Student: A phenylalanine on a strand stands out at this site, with several binder side chains gathered around it. The target is an IPExxxVDY family protein from Bacteroidota, possibly just one domain, and the binder is an 84-residue helical miniprotein.

The target sequence is MRAKPKIRRVQLQISQNNESVLLGIVSAEPHYRLSLVLNKELKISLKNSSPVTITTGTGDEMTFSRFSDSSESHNLEYDLTSNRSGKNHLVRKLKNIDYFFRIHDPDNEINIDQAVSALRESECITAVFNIDPDSLKDKNLFHLIH

The starting binder is QKSKYEKIYKKVTKDLPKLLKKSKSEKAAKAVDSFQKILKAFFENDLSSPKSVKDFLDSLKKANRKRGRQLDTFIAALKAFLQQ

The two are predicted to dock like this:
Amino acid sequence: MRAKPKIRRVQLQISQNNESVLLGIVSAEPHYRLSLVLNKELKISLKNSSPVTITTGTGDEMTFSRFSDSSESHNLEYDLTSNRSGKNHLVRKLKNIDYFFRIHDPDNEINIDQAVSALRESECITAVFNIDPDSLKDKNLFHLIH
Amino acid sequence: QKSKYEKIYKKVTKDLPKLLKKSKSEKAAKAVDSFQKILKAFFENDLSSPKSVKDFLDSLKKANRKRGRQLDTFIAALKAFLQQ
């Protein structure tokens, strides 16, 4: 019987997660308006895409709208997901965060600090927080970091 | 750690409107609203990591700068307390 060194698969997944940044945005703007602000400020092209769907333990479905930008010529991915669906929240521990903005930048092309600073200068954005998904231990965060 | 921040939150929430109401300007009213939203996001959402403290303070500084930097002393005091 030989010890299996297959634990490396778990380590590779952890390394890949370091290439994504999750930002919490506080903004009173409707989702579509905020997406236009982000497109202008970051020179990106967020468009309406598949919502995030959560099935509760009782079988009820909740859907949270999402805008996305994926470039065929680059590995950059952006997602802007609402934390609200009516009175429900995608991440209940973060009920005062209005939107989640995910930046997947495996080639390290984006200066995150500079992007965050630019977003904070917008009149439409009240606050931007870097969210550590591991520290919150919320299962619904899984839907945001893919 | 949460009880430490809860004491600050209650005091700041009580005192902030009084500080800005003295100016009676529309700029001051928008500053109060922005600060209260930033305070709620940080203190009510269990964002206690060092990165979140930096994000909180940076958001307050930018909101304060947009409103004529009327709260420089307040932000400096809050920063000193949060870094203890």
């Amino acid at each position: 019987m030989r010890a299996k060194p297959k634990i490396r698969r778990v380590q590779l997944q952890i390394s890949q997660n370091n290439e994504s940044v999750l930002l919490g945005i506080v903004s009173a703007e409707p989702h579509y308006r905020l997406s236009l602000v982000l497109n202008k400020e970051l020179k990106i092209s967020l468009k309406n895409s598949s919502p995030v769907t959560i099935t509760t333990g009782t079988g009820d479905e909740m859907t949270f709208s999402r805008f996305s930008d994926s470039s065929e010529s680059h590995n950059l991915e952006y997602d802007l997901t609402s934390n609200r669906s009516g009175k429900n929240h995608l991440v209940r521990k973060l009920k005062n965060i209005d939107y989640f903005f995910r930046i997947h930048d495996p080639d390290n092309e984006i200066n995150i600090d500079q992007a965050v600073s630019a977003l904070r200068e917008s009149e439409c954005i009240t606050a931007v927080f870097n969210i550590d998904p591991d520290s919150l231990k919320d299962k619904n965060l899984f839907h945001l970091i893919h | 750690q949460k009880s430490k921040y809860e004491k600050i939150y209650k005091k700041v929430t009580k005192d902030l409107p009084k500080l800005l109401k003295k100016s009676k300007s529309e700029k001051a009213a928008k500053a109060v609203d922005s600060f209260q939203k930033i305070l709620k996001a940080f203190f009510e959402n269990d964002l206690s990591s060092p990165k979140s403290v930096k994000d909180f303070l940076d958001s307050l500084k930018k909101a304060n700068r947009k409103r004529g930097r009327q709260l420089d002393t307040f932000i400096a005091a809050l920063k000193a307390f949060l870094q203890q």

How do they meet?

Tutor: The structures are models, and every effect on binding is an estimate that no experiment has tested. That phenylalanine is the target's Phe129, contacted by the binder's Ala41, Phe42, Leu47 and Asp55. Binder helix 3 faces the target's Arg120 and Glu121, while the end of helix 2 meets the target loop around Asn96.

Student: Which way would S59N move predicted binding?

Tutor: Sharply upward. In binder helix 3, Ser59 hydrogen-bonds to the target's Arg120 and rests against Ala127. Asparagine keeps both contacts and adds a hydrogen bond to the backbone of Val128. Its amide probably suits this spot because it reaches both the arginine and the strand. This mutant becomes the current lead.

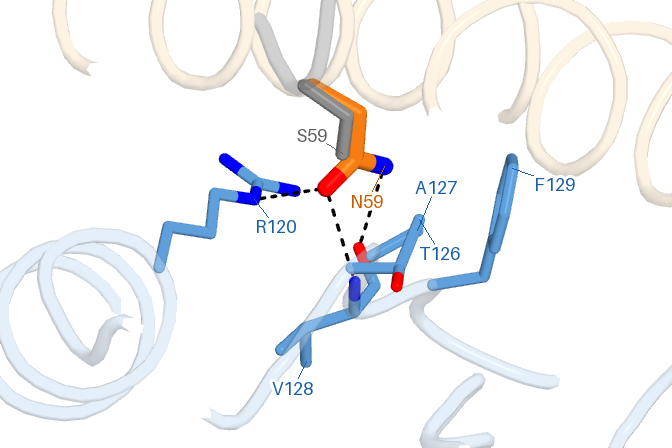
S59N beside the target's Arg120, Ala127 and Val128, with the old side chain gray, the new one orange and target residues blue. Throughout, dashed lines are the polar contacts of just the one model drawn; the text counts only contacts that most of the models share.

Student: Suppose I'm considering ordering L47Y+N59M. Should I expect better or worse binding than the current lead?

Tutor: Much worse, by prediction. Leu47, in the binder loop after helix 2, lay against the target's Leu94 and Phe129. Tyrosine is bulkier, and methionine lacks Asn59's amide, but the mutant has no reliable modeled placement, so neither mutation can be singled out.

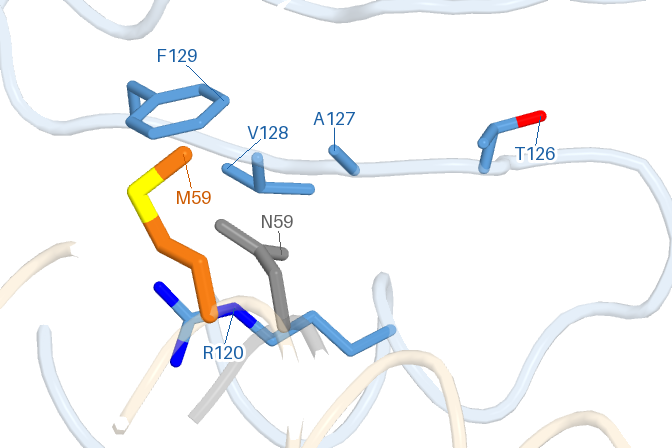
N59M laid onto the earlier design's pose, near the target's Arg120, Ala127 and Val128.

Student: What's the computed verdict on K51Q?

Tutor: No real change. Lys51, in helix 3, has no consistent target contact in the current lead. Glutamine touches the target's Asn130, apparently to little effect, so lysine stays.

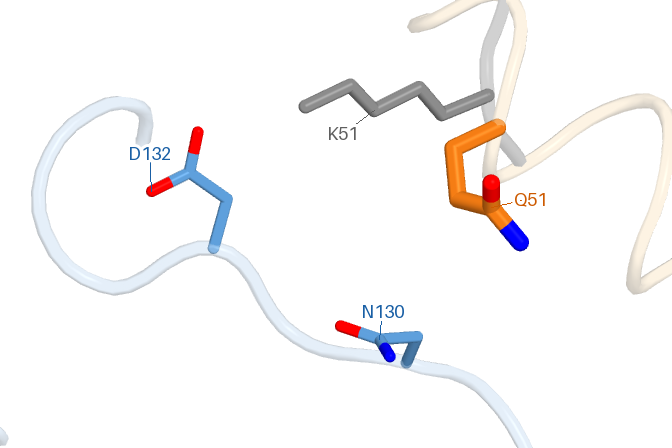
K51Q near the target's Asn130 and Asp132.

Student: Is it correct that A41Y is predicted to outperform the current lead?

Tutor: No, it underperforms badly. Ala41, in helix 2, sits against the target's Phe129. Tyrosine also reaches Ile97 and Ile131, but the binder's Ile38 shifts off Thr126 and its Asn45 loses contacts with Leu94 and Lys95. The large ring seems to displace neighbors that fit around a methyl group.

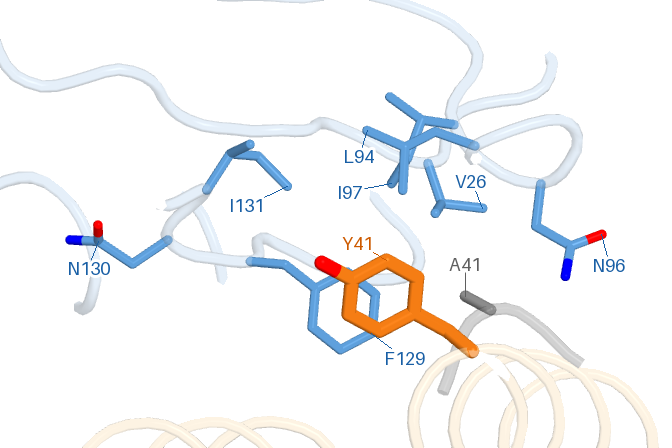
A41Y among the target's Ile97, Phe129 and Ile131.

Student: Does N45K improve modeled binding, or is it a liability?

Tutor: It's a predicted liability. The binder's loop residue Asn45 hydrogen-bonds to the backbone of the target's Lys95 and Asn96. Lysine turns toward Phe129 and the Asn130 backbone instead, while the binder's Asp46 and Leu47 let go of Lys93 and Leu94. A long, charged side chain may fit this partly hydrophobic corner poorly.

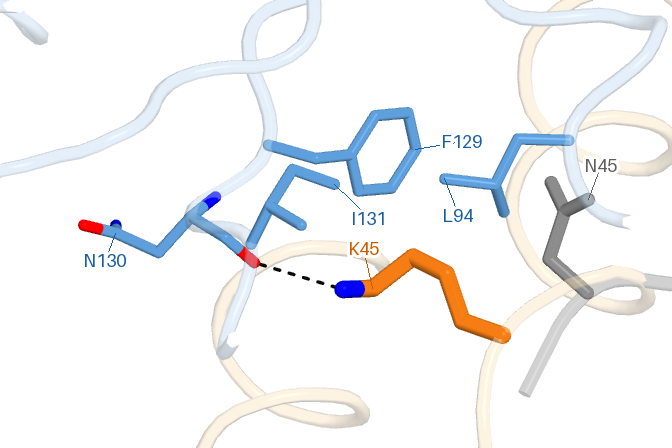
N45K near the target's Leu94, Phe129 and Asn130, with the old binder laid onto the new pose.

Student: In what direction, if any, would D55Y shift predicted binding?

Tutor: Downward. Asp55, in helix 3, forms a salt bridge with the target's Arg120 and a hydrogen bond to the Asn130 backbone. Tyrosine lies against Val116, Phe129 and Asn130 but makes neither bond. The extra packing apparently cannot replace what the carboxylate does.

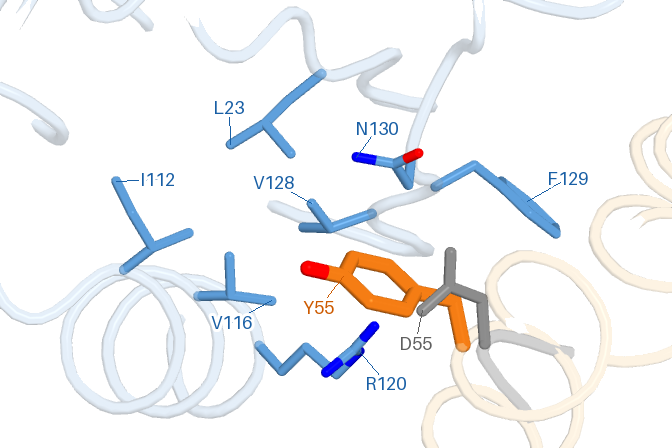
D55Y among the target's Val116, Arg120, Phe129 and Asn130.

Student: If I ordered E44Q, would it be expected to bind better or worse?

Tutor: Worse, in the models. Glu44, at the end of helix 2, only grazes the target's Asn96. Glutamine hydrogen-bonds to it and touches Lys93 and Leu94, but the binder's Asn45 and Asp46 lose their bonds to that loop's backbone. The new contacts may come at the price of a poorer overall fit.

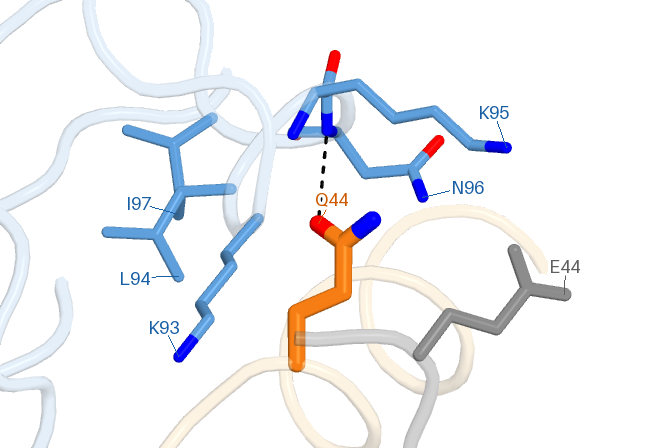
E44Q beside the target loop from Lys93 to Ile97, with the old binder laid onto the new pose.

Student: How do the predictions judge S34D+K62A?

Tutor: Favorably, with stronger binding expected. In helix 2, Asp34 settles against the target's Thr126, which serine hardly reached. In helix 3, Ala62 stays against Arg120 but gives up lysine's salt bridge to Glu121, and the binder's Arg65 pairs with that glutamate instead. Removing a positive charge beside Arg120 may help, though the credit can't be divided between the mutations. Both enter the current lead.

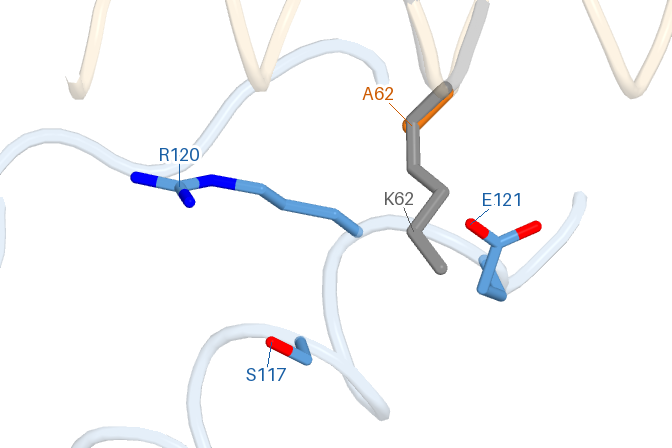
K62A beside the target's Arg120 and Glu121.

Student: Is it fair to say R65K beats the current lead in the models?

Tutor: No, predicted binding is on par. Arg65, in helix 3, has that salt bridge to the target's Glu121, whereas lysine only brushes it. The bridge itself may add little while a positive charge remains nearby. Arginine stays.

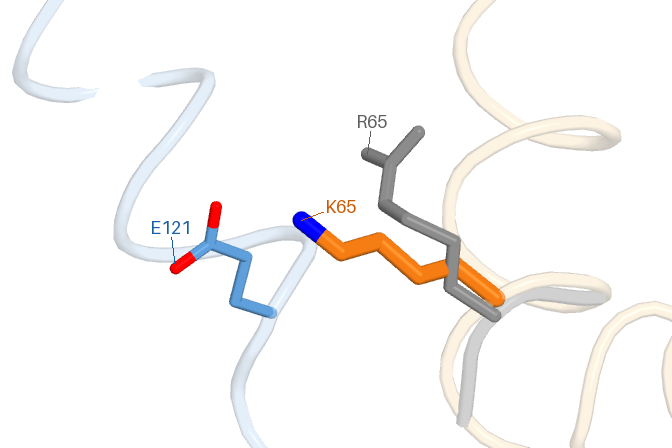
R65K near the target's Glu121.

Student: Is N45L+R67Q a predicted improvement or a liability?

Tutor: Neither; it comes out neutral. Leu45 trades the binder loop's hydrogen bonds for hydrophobic contact with the target's Leu94, Phe129 and Ile131. Gln67, in helix 3, loses arginine's salt bridge to Glu123. Packing may substitute for the bonds at position 45, or the two mutations may offset each other. Neither is kept.

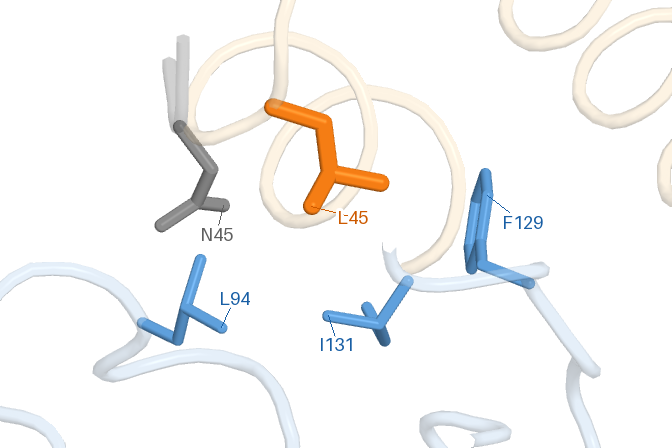
N45L among the target's Leu94, Phe129 and Ile131, with the old binder laid onto the new pose.

Student: Where would A76K take computed binding?

Tutor: Nowhere; it stays put. Position 76 is in binder helix 4, where neither alanine nor lysine keeps any contact with the target. The current lead is unchanged.

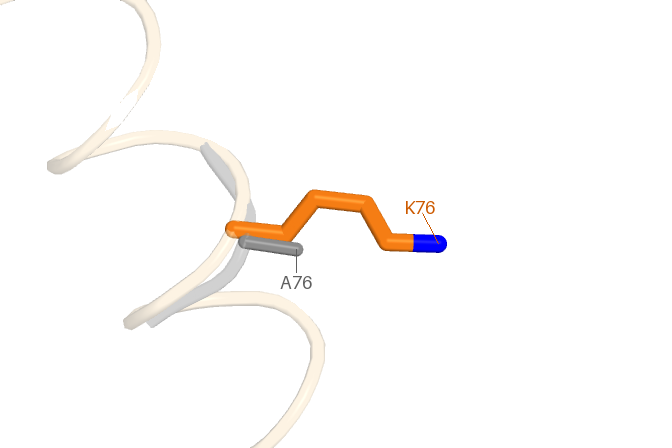
A76K, with no target residue close enough to be drawn.

Student: I'm weighing an order for K66W. Is its predicted binding better or worse?

Tutor: Far worse. Lys66, in helix 3, hydrogen-bonds to the backbone of the target's Arg120, Ser122 and Ile125, where a helix runs into a loop. An ammonium group suits such a cluster of carbonyl oxygens. Tryptophan merely leans on Glu123, and the binder's Arg67 loses its salt bridge there. Losing lysine's anchoring is the likely cause.

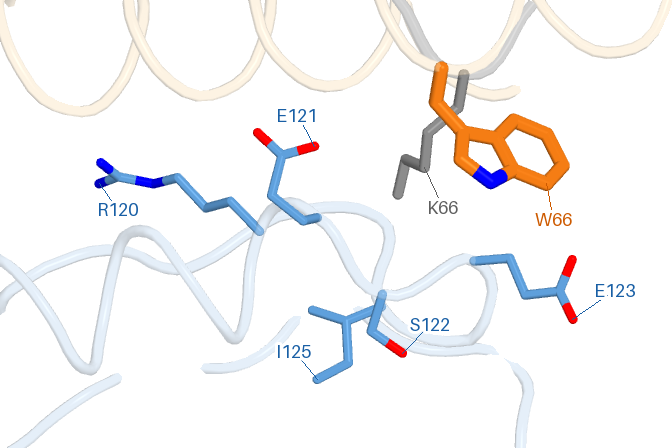
K66W beside the target's Arg120, Ser122, Glu123 and Ile125.

Student: What's the modeled verdict on D34E+N59H?

Tutor: Strongly unfavorable, with much weaker binding predicted. Glu34 scarcely reaches the target's Thr126. His59 retains asparagine's contacts, yet the binder's Ile38 leaves Thr126, Asp55 loses its bond to Asn130, and Asp58 loses its bridge to Arg120. The larger ring may nudge the interface apart, but Glu34 could share the blame.

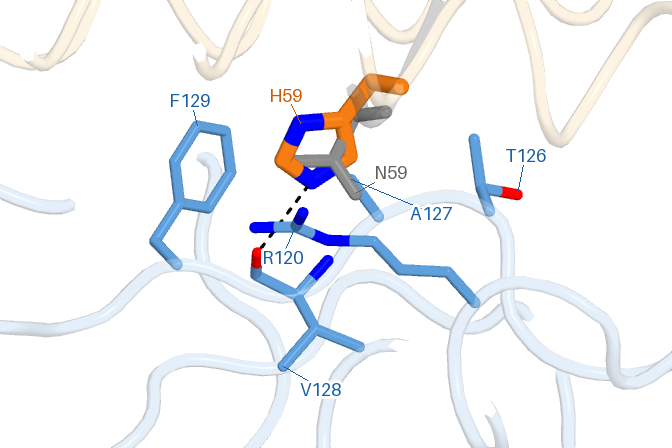
N59H near the target's Arg120, Ala127 and Val128.

Student: Would N59L alone be expected to outperform the current lead?

Tutor: No, it's predicted to fall far short. Leucine touches the target's Arg120 and Phe129 but cannot hydrogen-bond to Arg120 or Val128, and the binder's Asp58 and Arg67 lose their salt bridges. Taken with serine, methionine and histidine, this suggests position 59 needs both polarity and a close fit in size.

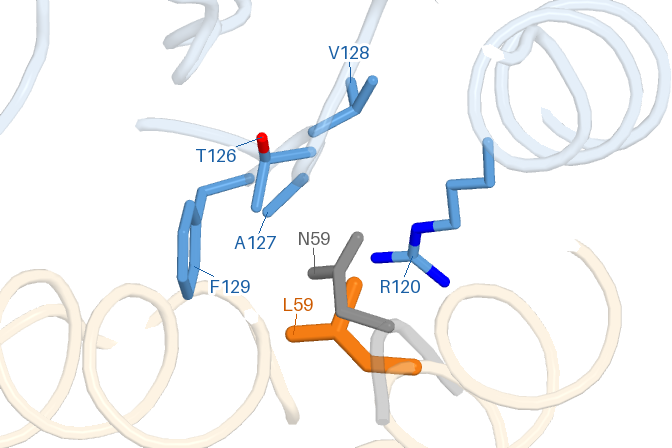
N59L near the target's Arg120, Val128 and Phe129.

Student: Does D34F help or hurt in the predictions?

Tutor: It hurts modeled binding heavily. Phenylalanine in helix 2 touches the target's Thr126 just as aspartate does, and the only contact lost is between the binder's Leu47 and the target's Leu94. The contacts don't explain so large a drop.

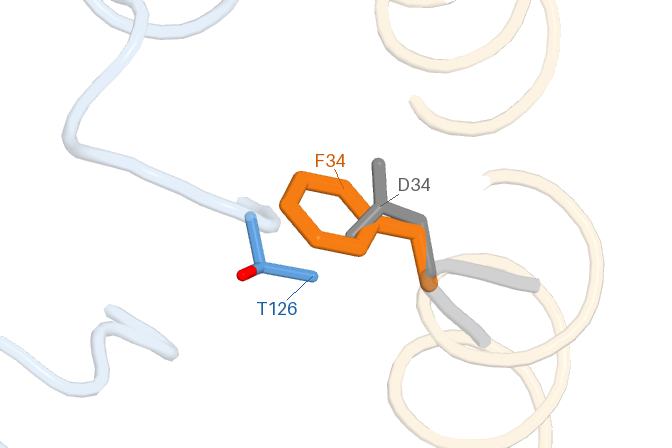
D34F beside the target's Thr126.

Student: Would K37H+K40A push predicted binding up or down?

Tutor: Neither; it holds level. Both sit in helix 2. Lys37 rests on the target's Thr126, while histidine only skims Thr126 and Val26. Position 40 hardly meets Asn96 as either lysine or alanine. These look like peripheral contacts, and the lysines stay.

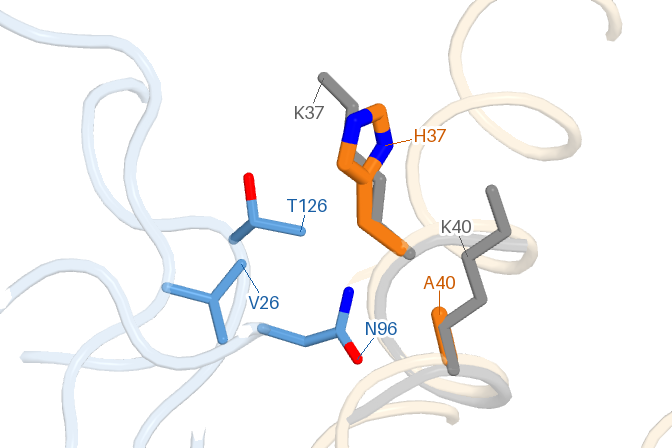
K37H+K40A near the target's Val26, Asn96 and Thr126.

Student: Before ordering A62E+R65Y, should I expect a gain or a loss?

Tutor: A large predicted loss. In helix 3, Glu62 still touches the target's Arg120 but brings a negative charge close to Glu121, while Tyr65 gives up the salt bridge to that same residue. Repulsion without a compensating positive charge is plausible, though neither mutation is isolated.

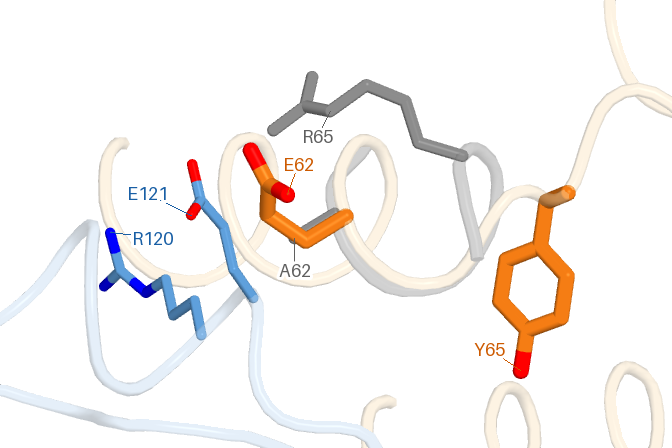
A62E+R65Y near the target's Arg120 and Glu121.

Student: And the computed verdict on F42R?

Tutor: Unfavorable, with weaker binding expected. Phe42, in helix 2, lies against the target's Phe129. Arginine keeps that contact, but a flexible, charged side chain is probably a poorer partner for the ring.

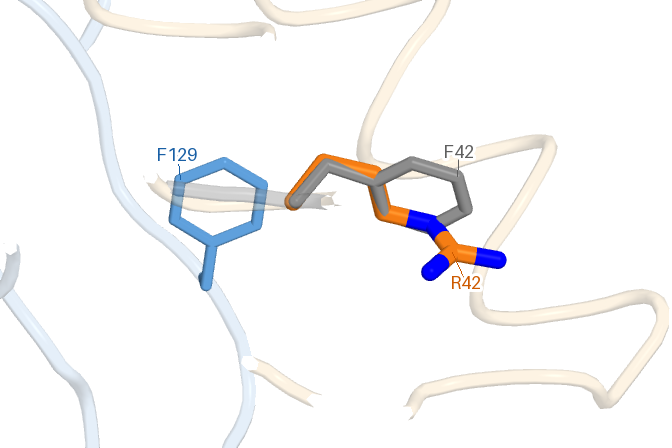
F42R against the target's Phe129.

Student: Which design comes out best overall?

Tutor: The one carrying S34D+S59N+K62A, which has a confidently modeled interface and is predicted to bind far better than the start.

Its sequence is QKSKYEKIYKKVTKDLPKLLKKSKSEKAAKAVDDFQKILKAFFENDLSSPKSVKDFLDNLKAANRKRGRQLDTFIAALKAFLQQ

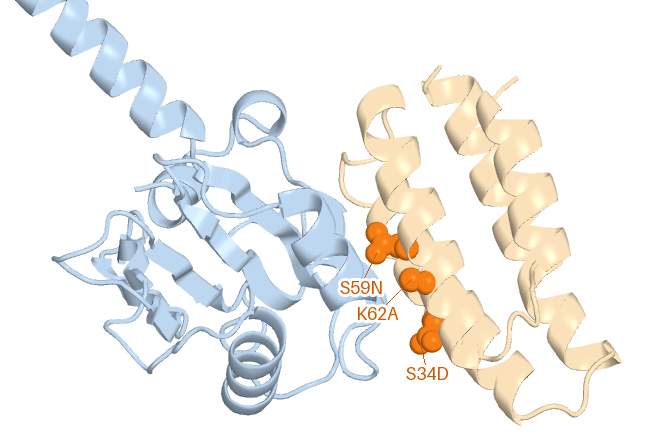
The final complex, with the target pale blue, the binder pale orange and side chains that differ from the start as orange spheres.

Student: So what does this target want from a binder?

Tutor: The predictions favor polar anchors on binder helix 3: aspartate at 55 for the target's Arg120 and Asn130, asparagine at 59 bridging Arg120 and Val128, and lysine at 66 for the backbone around Ser122. Around the target's Phe129, they favor a small residue at binder position 41 and phenylalanine at 42, with Leu47 alongside and asparagine, or possibly leucine, at 45. Asp34 and Ala62 are favored as a pair, and either arginine or lysine serves at 65.

They argue against bulky aromatics at 34, 41, 55 and 66, leucine at 59, positive charge at 42 or 45, glutamine at 44, and probably an acid facing the target's Glu121. Extra contacts alone are no guide, since several mutants gain them while their neighbors lose hold and predicted binding falls.